User: What surface of the target, a SaV-like protein, does this nanobody cover?

Target: MKAMDLDFDMALAAARLMESEGGSFAGHIARAFYVADSTNRERLLTAFDDLFCKFYRQYRIDQLTKGESK

Starting binder: EVQLVESGGGLVQPGGSLRLSCAASGVTYYPEIVGWFRQAPGKGREFVATHLWSETDERTNYADSVKGRFTISRDNAGNSVYLQMNSLRAEDTAVYYCLFDIGVSSRPADYKNYWGQGTQVTVSS

Model: Mainly a helical stretch from target Lys54 to Thr65, plus an N-terminal patch of Met1, Asp5 and Leu6. All three binder CDR loops and some framework meet the helix, and CDR3 also reaches the patch. Numbering is sequential along each chain, not by an antibody scheme. Structures and outcomes alike are computed, not measured.

User: In CDR3, Gly103 has no stable contact and Arg107 grazes target Asp5. Rate G103Q with R107K as positive, negative or null for predicted affinity.

Model: Positive, most likely, so this design becomes the template, the running best that further swaps build on. Neither new residue holds a contact. Binder Glu32 and Ile33 shift to target Arg60, binder Asp57 meets target Arg57, and binder Pro108 leaves target Met1. The benefit may be indirect, and neither swap can be singled out.

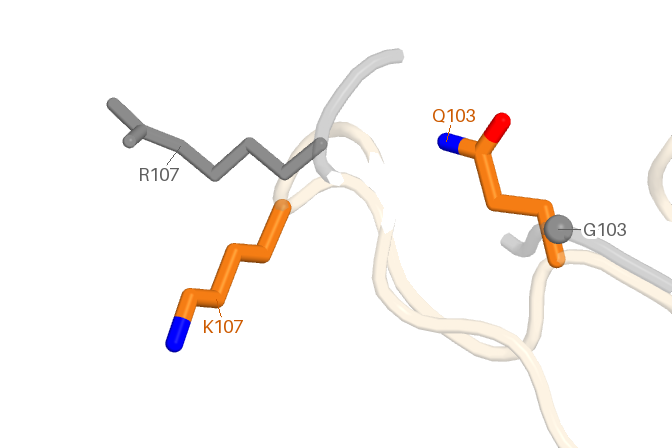
G103Q and R107K, with the old binder overlaid on the new pose; old side chains are gray, new ones orange, and target residues, when drawn, blue. Dashes in these pictures mark polar contacts in a single prediction; the text goes by what most predictions agree on, which may be fewer bonds.

User: Ser106 in CDR3 has no lasting contact. Is S106R predicted to make the binder less effective?

Model: No; about equally effective, so the template stays. The arginine also finds no partner, which may be why.

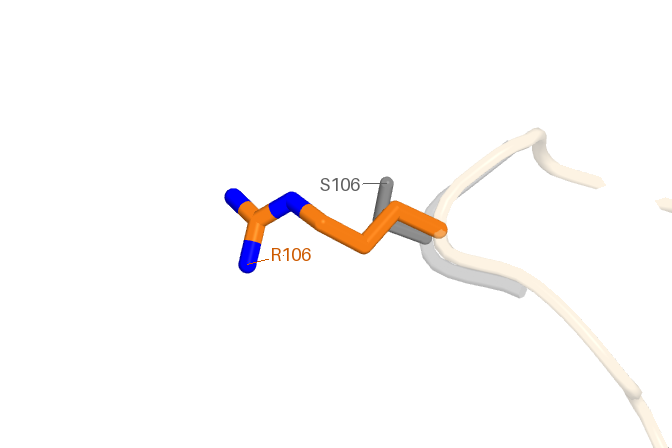
S106R, with no target residue near enough to show.

User: Tyr111 in CDR3 rests against target Arg60 and hydrogen-bonds to it. Tighter or looser modelled binding after Y111F?

Model: Neither, really, and the template stands. Phenylalanine lies against target Met1 and Arg60, perhaps making up in packing for the lost hydrogen bond.

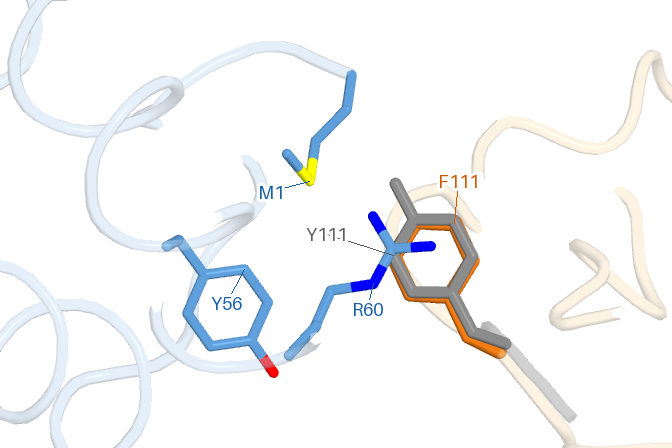
Y111F beside target Met1, Tyr56 and Arg60.

User: Asp101 in CDR3 forms a salt bridge with target Arg60. Is D101Y expected to increase affinity?

Model: No; a large decrease is expected, so aspartate stays. No reliable pose emerges to explain it, though the ring may be too bulky here.

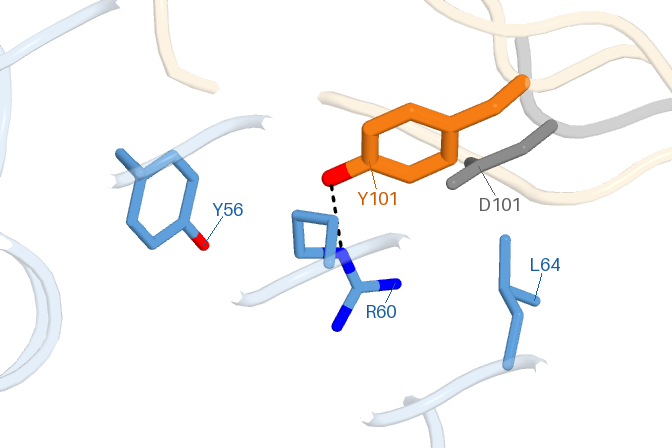
D101Y with target Tyr56, Arg60 and Leu64.

User: Asn113 in CDR3 only brushes target Leu64. How does N113S rate for predicted affinity?

Model: Null, most likely, and it is not kept. Serine's contact is just as faint, suggesting a peripheral position.

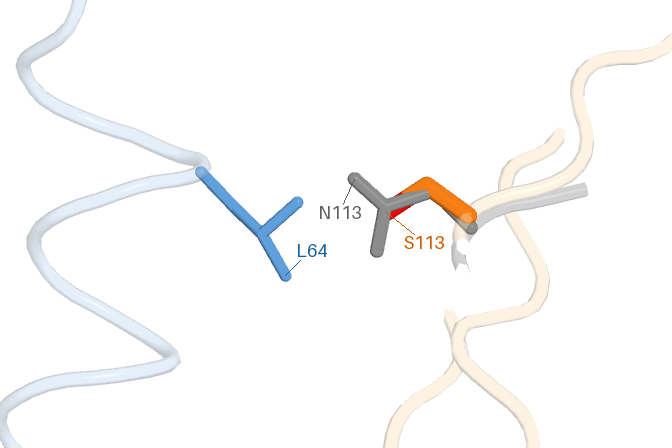
N113S near target Leu64.

User: Ile33 in CDR1 leans on target Arg60, and Thr50 in CDR2 skims target Ile61 and Thr65. Does I33Q with T50I weaken predicted binding?

Model: Yes, greatly, and both are dropped. The pose is too uncertain to read. Added polarity at binder position 33 or crowding at 50 could be responsible.

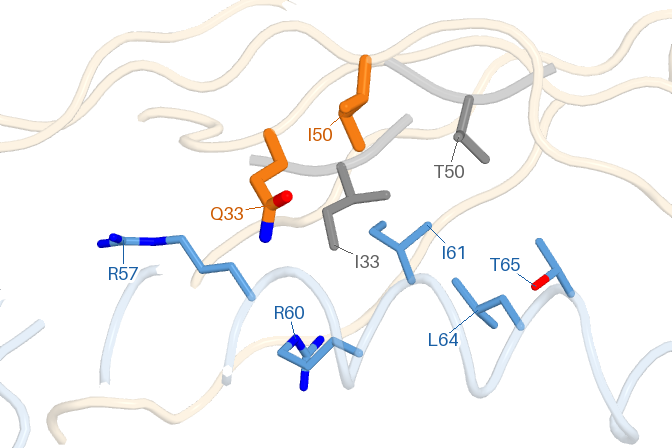
I33Q and T50I with target Arg57, Arg60, Ile61, Leu64 and Thr65.

User: Ala109 in CDR3 just reaches target Met1, Leu6 and Met10. Tighter or looser after A109P?

Model: Tighter, by prediction, and it joins the template. Proline nestles against all three and target Asp5, although binder Tyr111 loses its hydrogen bond. The ring probably fills this largely hydrophobic patch and stiffens the loop.

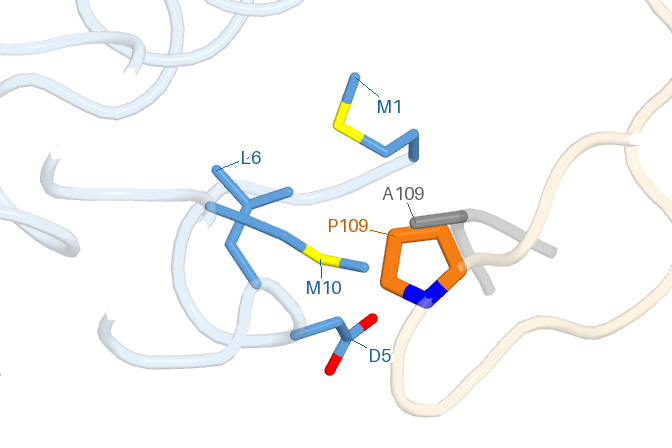
A109P with target Met1, Asp5, Leu6 and Met10.

User: The binder's Asp57, in CDR2, forms a salt bridge with the target's Arg57. Is D57R expected to raise affinity?

Model: No; a large drop is expected, so it is discarded. The new arginine has no stable contact, and binder Arg59 loses its hydrogen bond to the target Lys54 backbone. Repulsion likely replaces attraction.

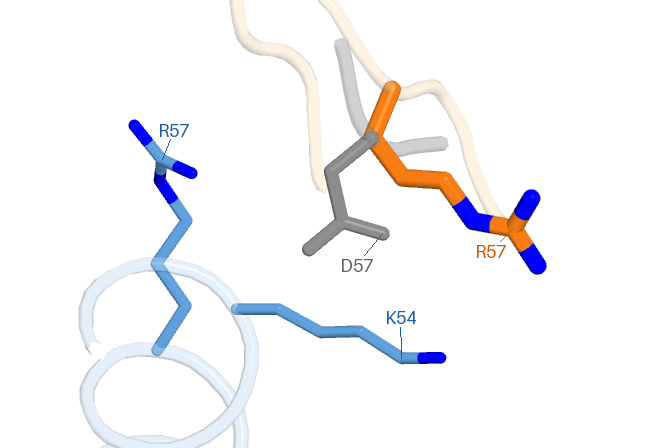
D57R near target Lys54 and Arg57.

User: Binder Asp101 pairs with target Arg60 and now also touches Leu64. Rate D101Q for predicted affinity.

Model: Positive, most likely, and the template takes it. Glutamine hydrogen-bonds to target Arg60, and binder Tyr111 regains its own bond there. Charge seems dispensable here, so tyrosine's problem is more plausibly shape.

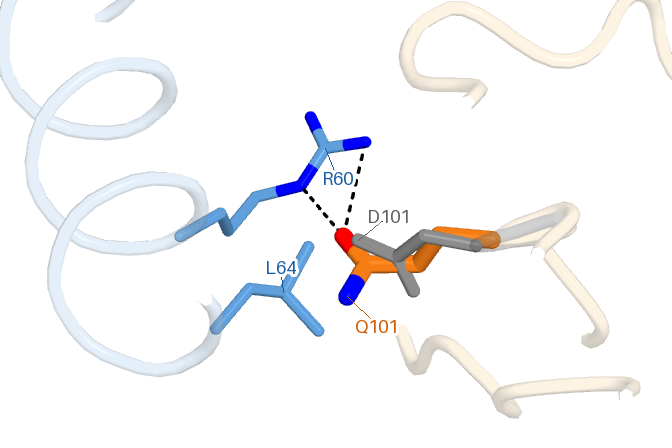
D101Q beside target Arg60 and Leu64.

User: Binder Lys107 now lies against target Asp5. Does the reversal K107R make the modelled binder less effective?

Model: No; about equally effective, so lysine stays. Arginine keeps the contact and adds a salt bridge, which apparently brings little net gain.

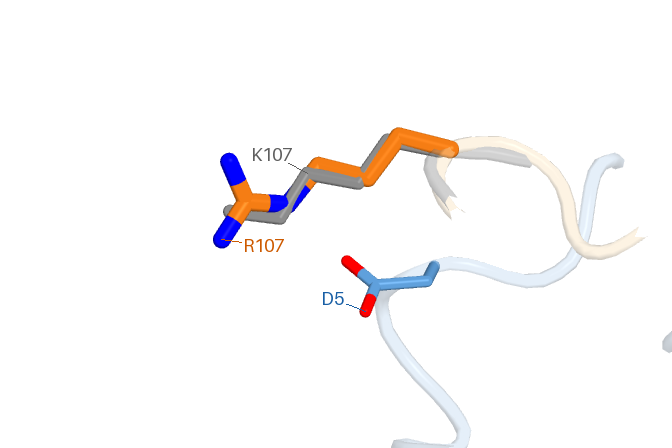
K107R beside target Asp5.

User: Glu32 in CDR1 forms a salt bridge with target Arg60, and Ser54 in CDR2 touches target Arg57. Tighter or looser after E32V with S54G?

Model: Looser, as modelled, and neither is kept. Valine hardly reaches Arg60, glycine loses contact, and binder Tyr111 loses its hydrogen bond. The missing charge pair is a plausible cause, but the swaps cannot be separated.

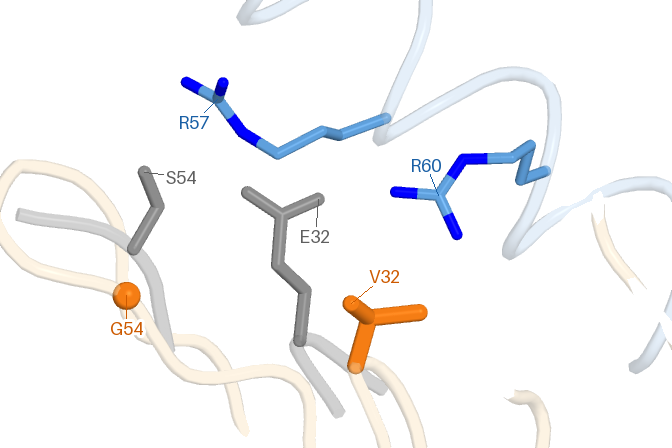
E32V and S54G with target Arg57 and Arg60.

User: In CDR3, Pro108 sits on target Met10, while Asn113 grazes target Leu64, Ser69 and Lys70. Is P108F with N113Y expected to increase affinity?

Model: No; a steep decrease is expected, leaving the template unchanged. Phenylalanine meets target Met1, Asp5, Leu6 and Tyr56, and tyrosine meets Leu64. However, binder Lys107 and Pro109 lose contacts with the N-terminal patch, so the added bulk may displace the loop.

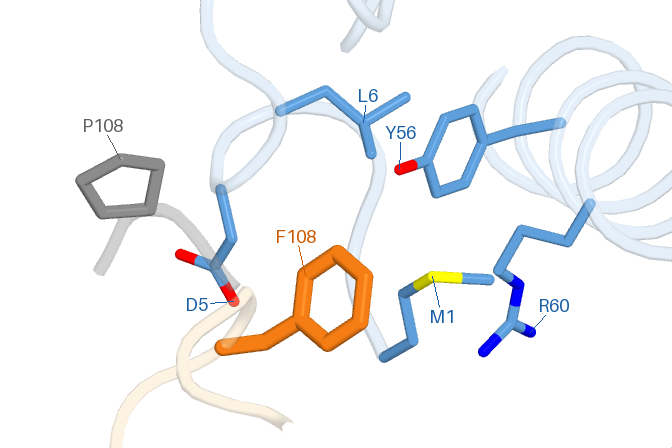
P108F with target Met1, Asp5, Leu6, Tyr56 and Arg60, the old binder overlaid on the new pose.

User: In CDR3, Asp110 has no steady partner, and Tyr111 hydrogen-bonds to target Arg60. Rate D110R with Y111F for predicted affinity.

Model: Positive, most likely, and both enter the template. Arginine lies against target Met10, phenylalanine against target Met1 and Arg60, and binder Glu32 regains a salt bridge to target Arg57. Since Y111F alone is neutral on an earlier template, the gain may come from arginine's long reach or from the combination.

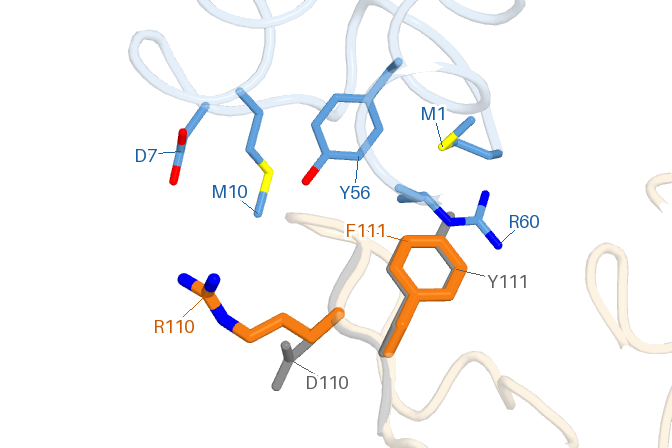
D110R and Y111F with target Met1, Asp7, Met10, Tyr56 and Arg60.

User: Thr56 in CDR2 brushes target Arg57. Does T56S impair predicted binding?

Model: No; it is much the same, and threonine stays. Serine holds no contact, but there is probably little to lose.

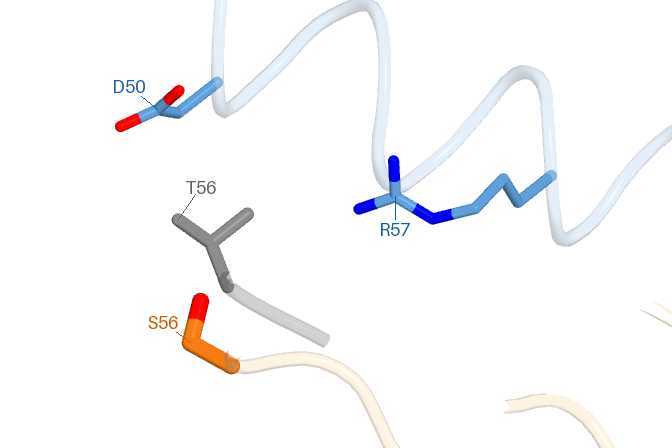
T56S near target Asp50 and Arg57.

User: Binder Ser54 now only skims target Arg57. Tighter or looser after S54N?

Model: Neither, by prediction, so the template stands. Asparagine also skims Arg57, seemingly adding nothing, and binder Glu32 loses its bridge to that residue without evident cost.

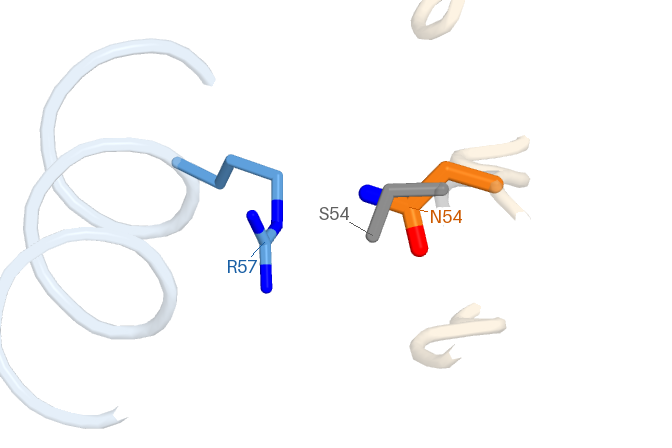
S54N beside target Arg57.

User: Arg59 in CDR2 hydrogen-bonds to target Gln58 and the Lys54 backbone. Is R59K expected to improve affinity?

Model: No; no real change is expected, and arginine stays. Lysine keeps only the Gln58 bond, suggesting the backbone bond is optional.

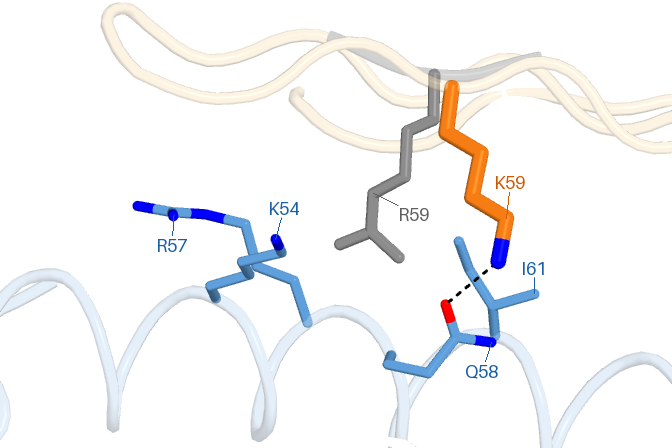
R59K with target Lys54, Arg57, Gln58 and Ile61.

User: Binder Ile33 rests on target Arg60 and Ile61, and binder Thr56 grazes target Arg57. Rate I33Y with T56D for predicted affinity.

Model: Strongly negative, most likely, so both are dropped. Tyrosine meets target Ile61 and Leu64, aspartate sits near target Asp50, and binder Glu32 loses its bridge to target Arg57. Bulk, like-charge repulsion or both could be at fault.

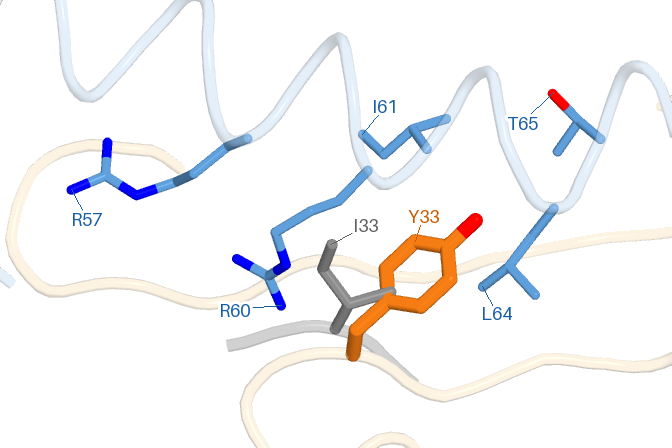
I33Y with target Arg57, Arg60, Ile61, Leu64 and Thr65.

User: Given binder Thr56's light touch on target Arg57, does T56N make the binder less effective?

Model: No; it is predicted to be about as effective, and is not adopted. Asparagine finds no stable partner, and binder Glu32 again loses its bridge to target Arg57. Small neutral residues seem interchangeable here.

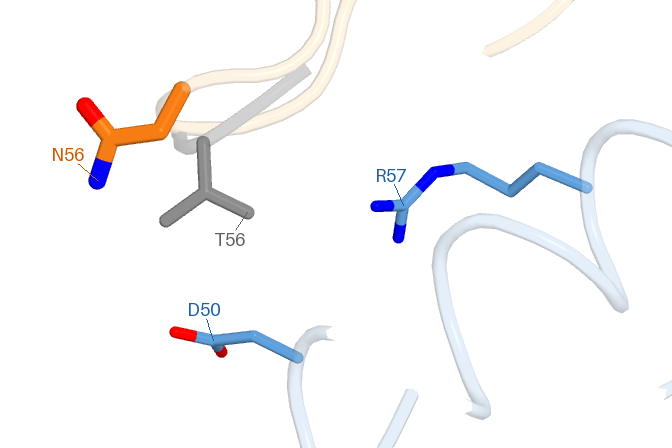
T56N near target Asp50 and Arg57.

User: Binder Pro108 sits against target Met10. Tighter or looser after P108R?

Model: Looser, as computed, so proline stays. Arginine holds no contact, binder Lys107 leaves target Asp5, and binder Glu32 loses its bridge to target Arg57. Proline's compact, rigid ring probably helps position the loop.

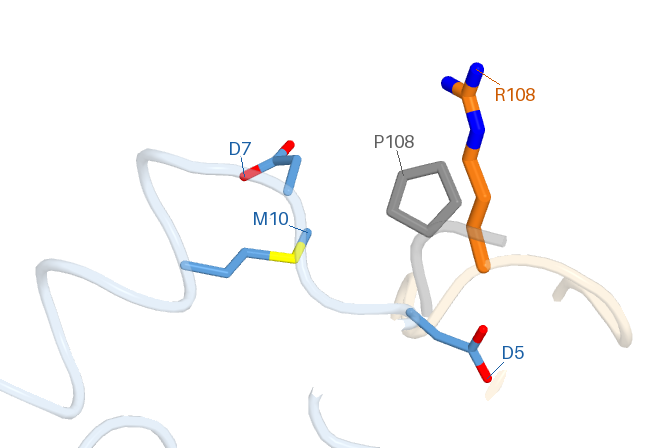
P108R near target Asp5, Asp7 and Met10.

User: Which design is best overall?

Model: The template carrying D101Q, G103Q, R107K, A109P, D110R and Y111F, all in CDR3. It is predicted to bind far better than the start, with a confidently modelled interface.

Its sequence: EVQLVESGGGLVQPGGSLRLSCAASGVTYYPEIVGWFRQAPGKGREFVATHLWSETDERTNYADSVKGRFTISRDNAGNSVYLQMNSLRAEDTAVYYCLFQIQVSSKPPRFKNYWGQGTQVTVSS

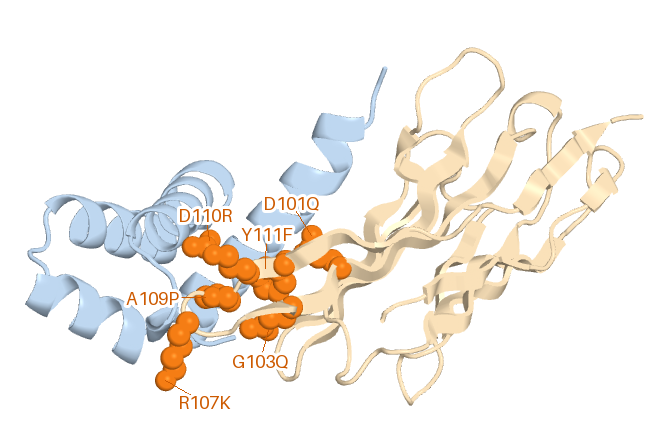
The final complex, target pale blue and binder pale orange, with side chains changed from the start as orange spheres.

User: What does this target want from a binder?

Model: The predictions favor acidic or polar partners for target Arg57 and Arg60, supplied by binder Glu32, Asp57 and Gln101, and a hydrogen-bond donor at binder position 59 for target Gln58. Hydrophobic binder residues Ile33, Phe37, Phe47, Leu52 and Leu99 cover the helix around target Ile61, Leu64 and Thr65. At the N-terminal patch, they favor binder prolines at 108 and 109, flanked by long or aromatic side chains in Lys107, Arg110 and Phe111.

On the binder, they disfavor arginine at 57 or 108 and a bulky ring at 101. Evidence from paired swaps alone also cautions against replacing Ile33, trimming Glu32 and Ser54, placing an acid at 56, or adding aromatics at 108 and 113.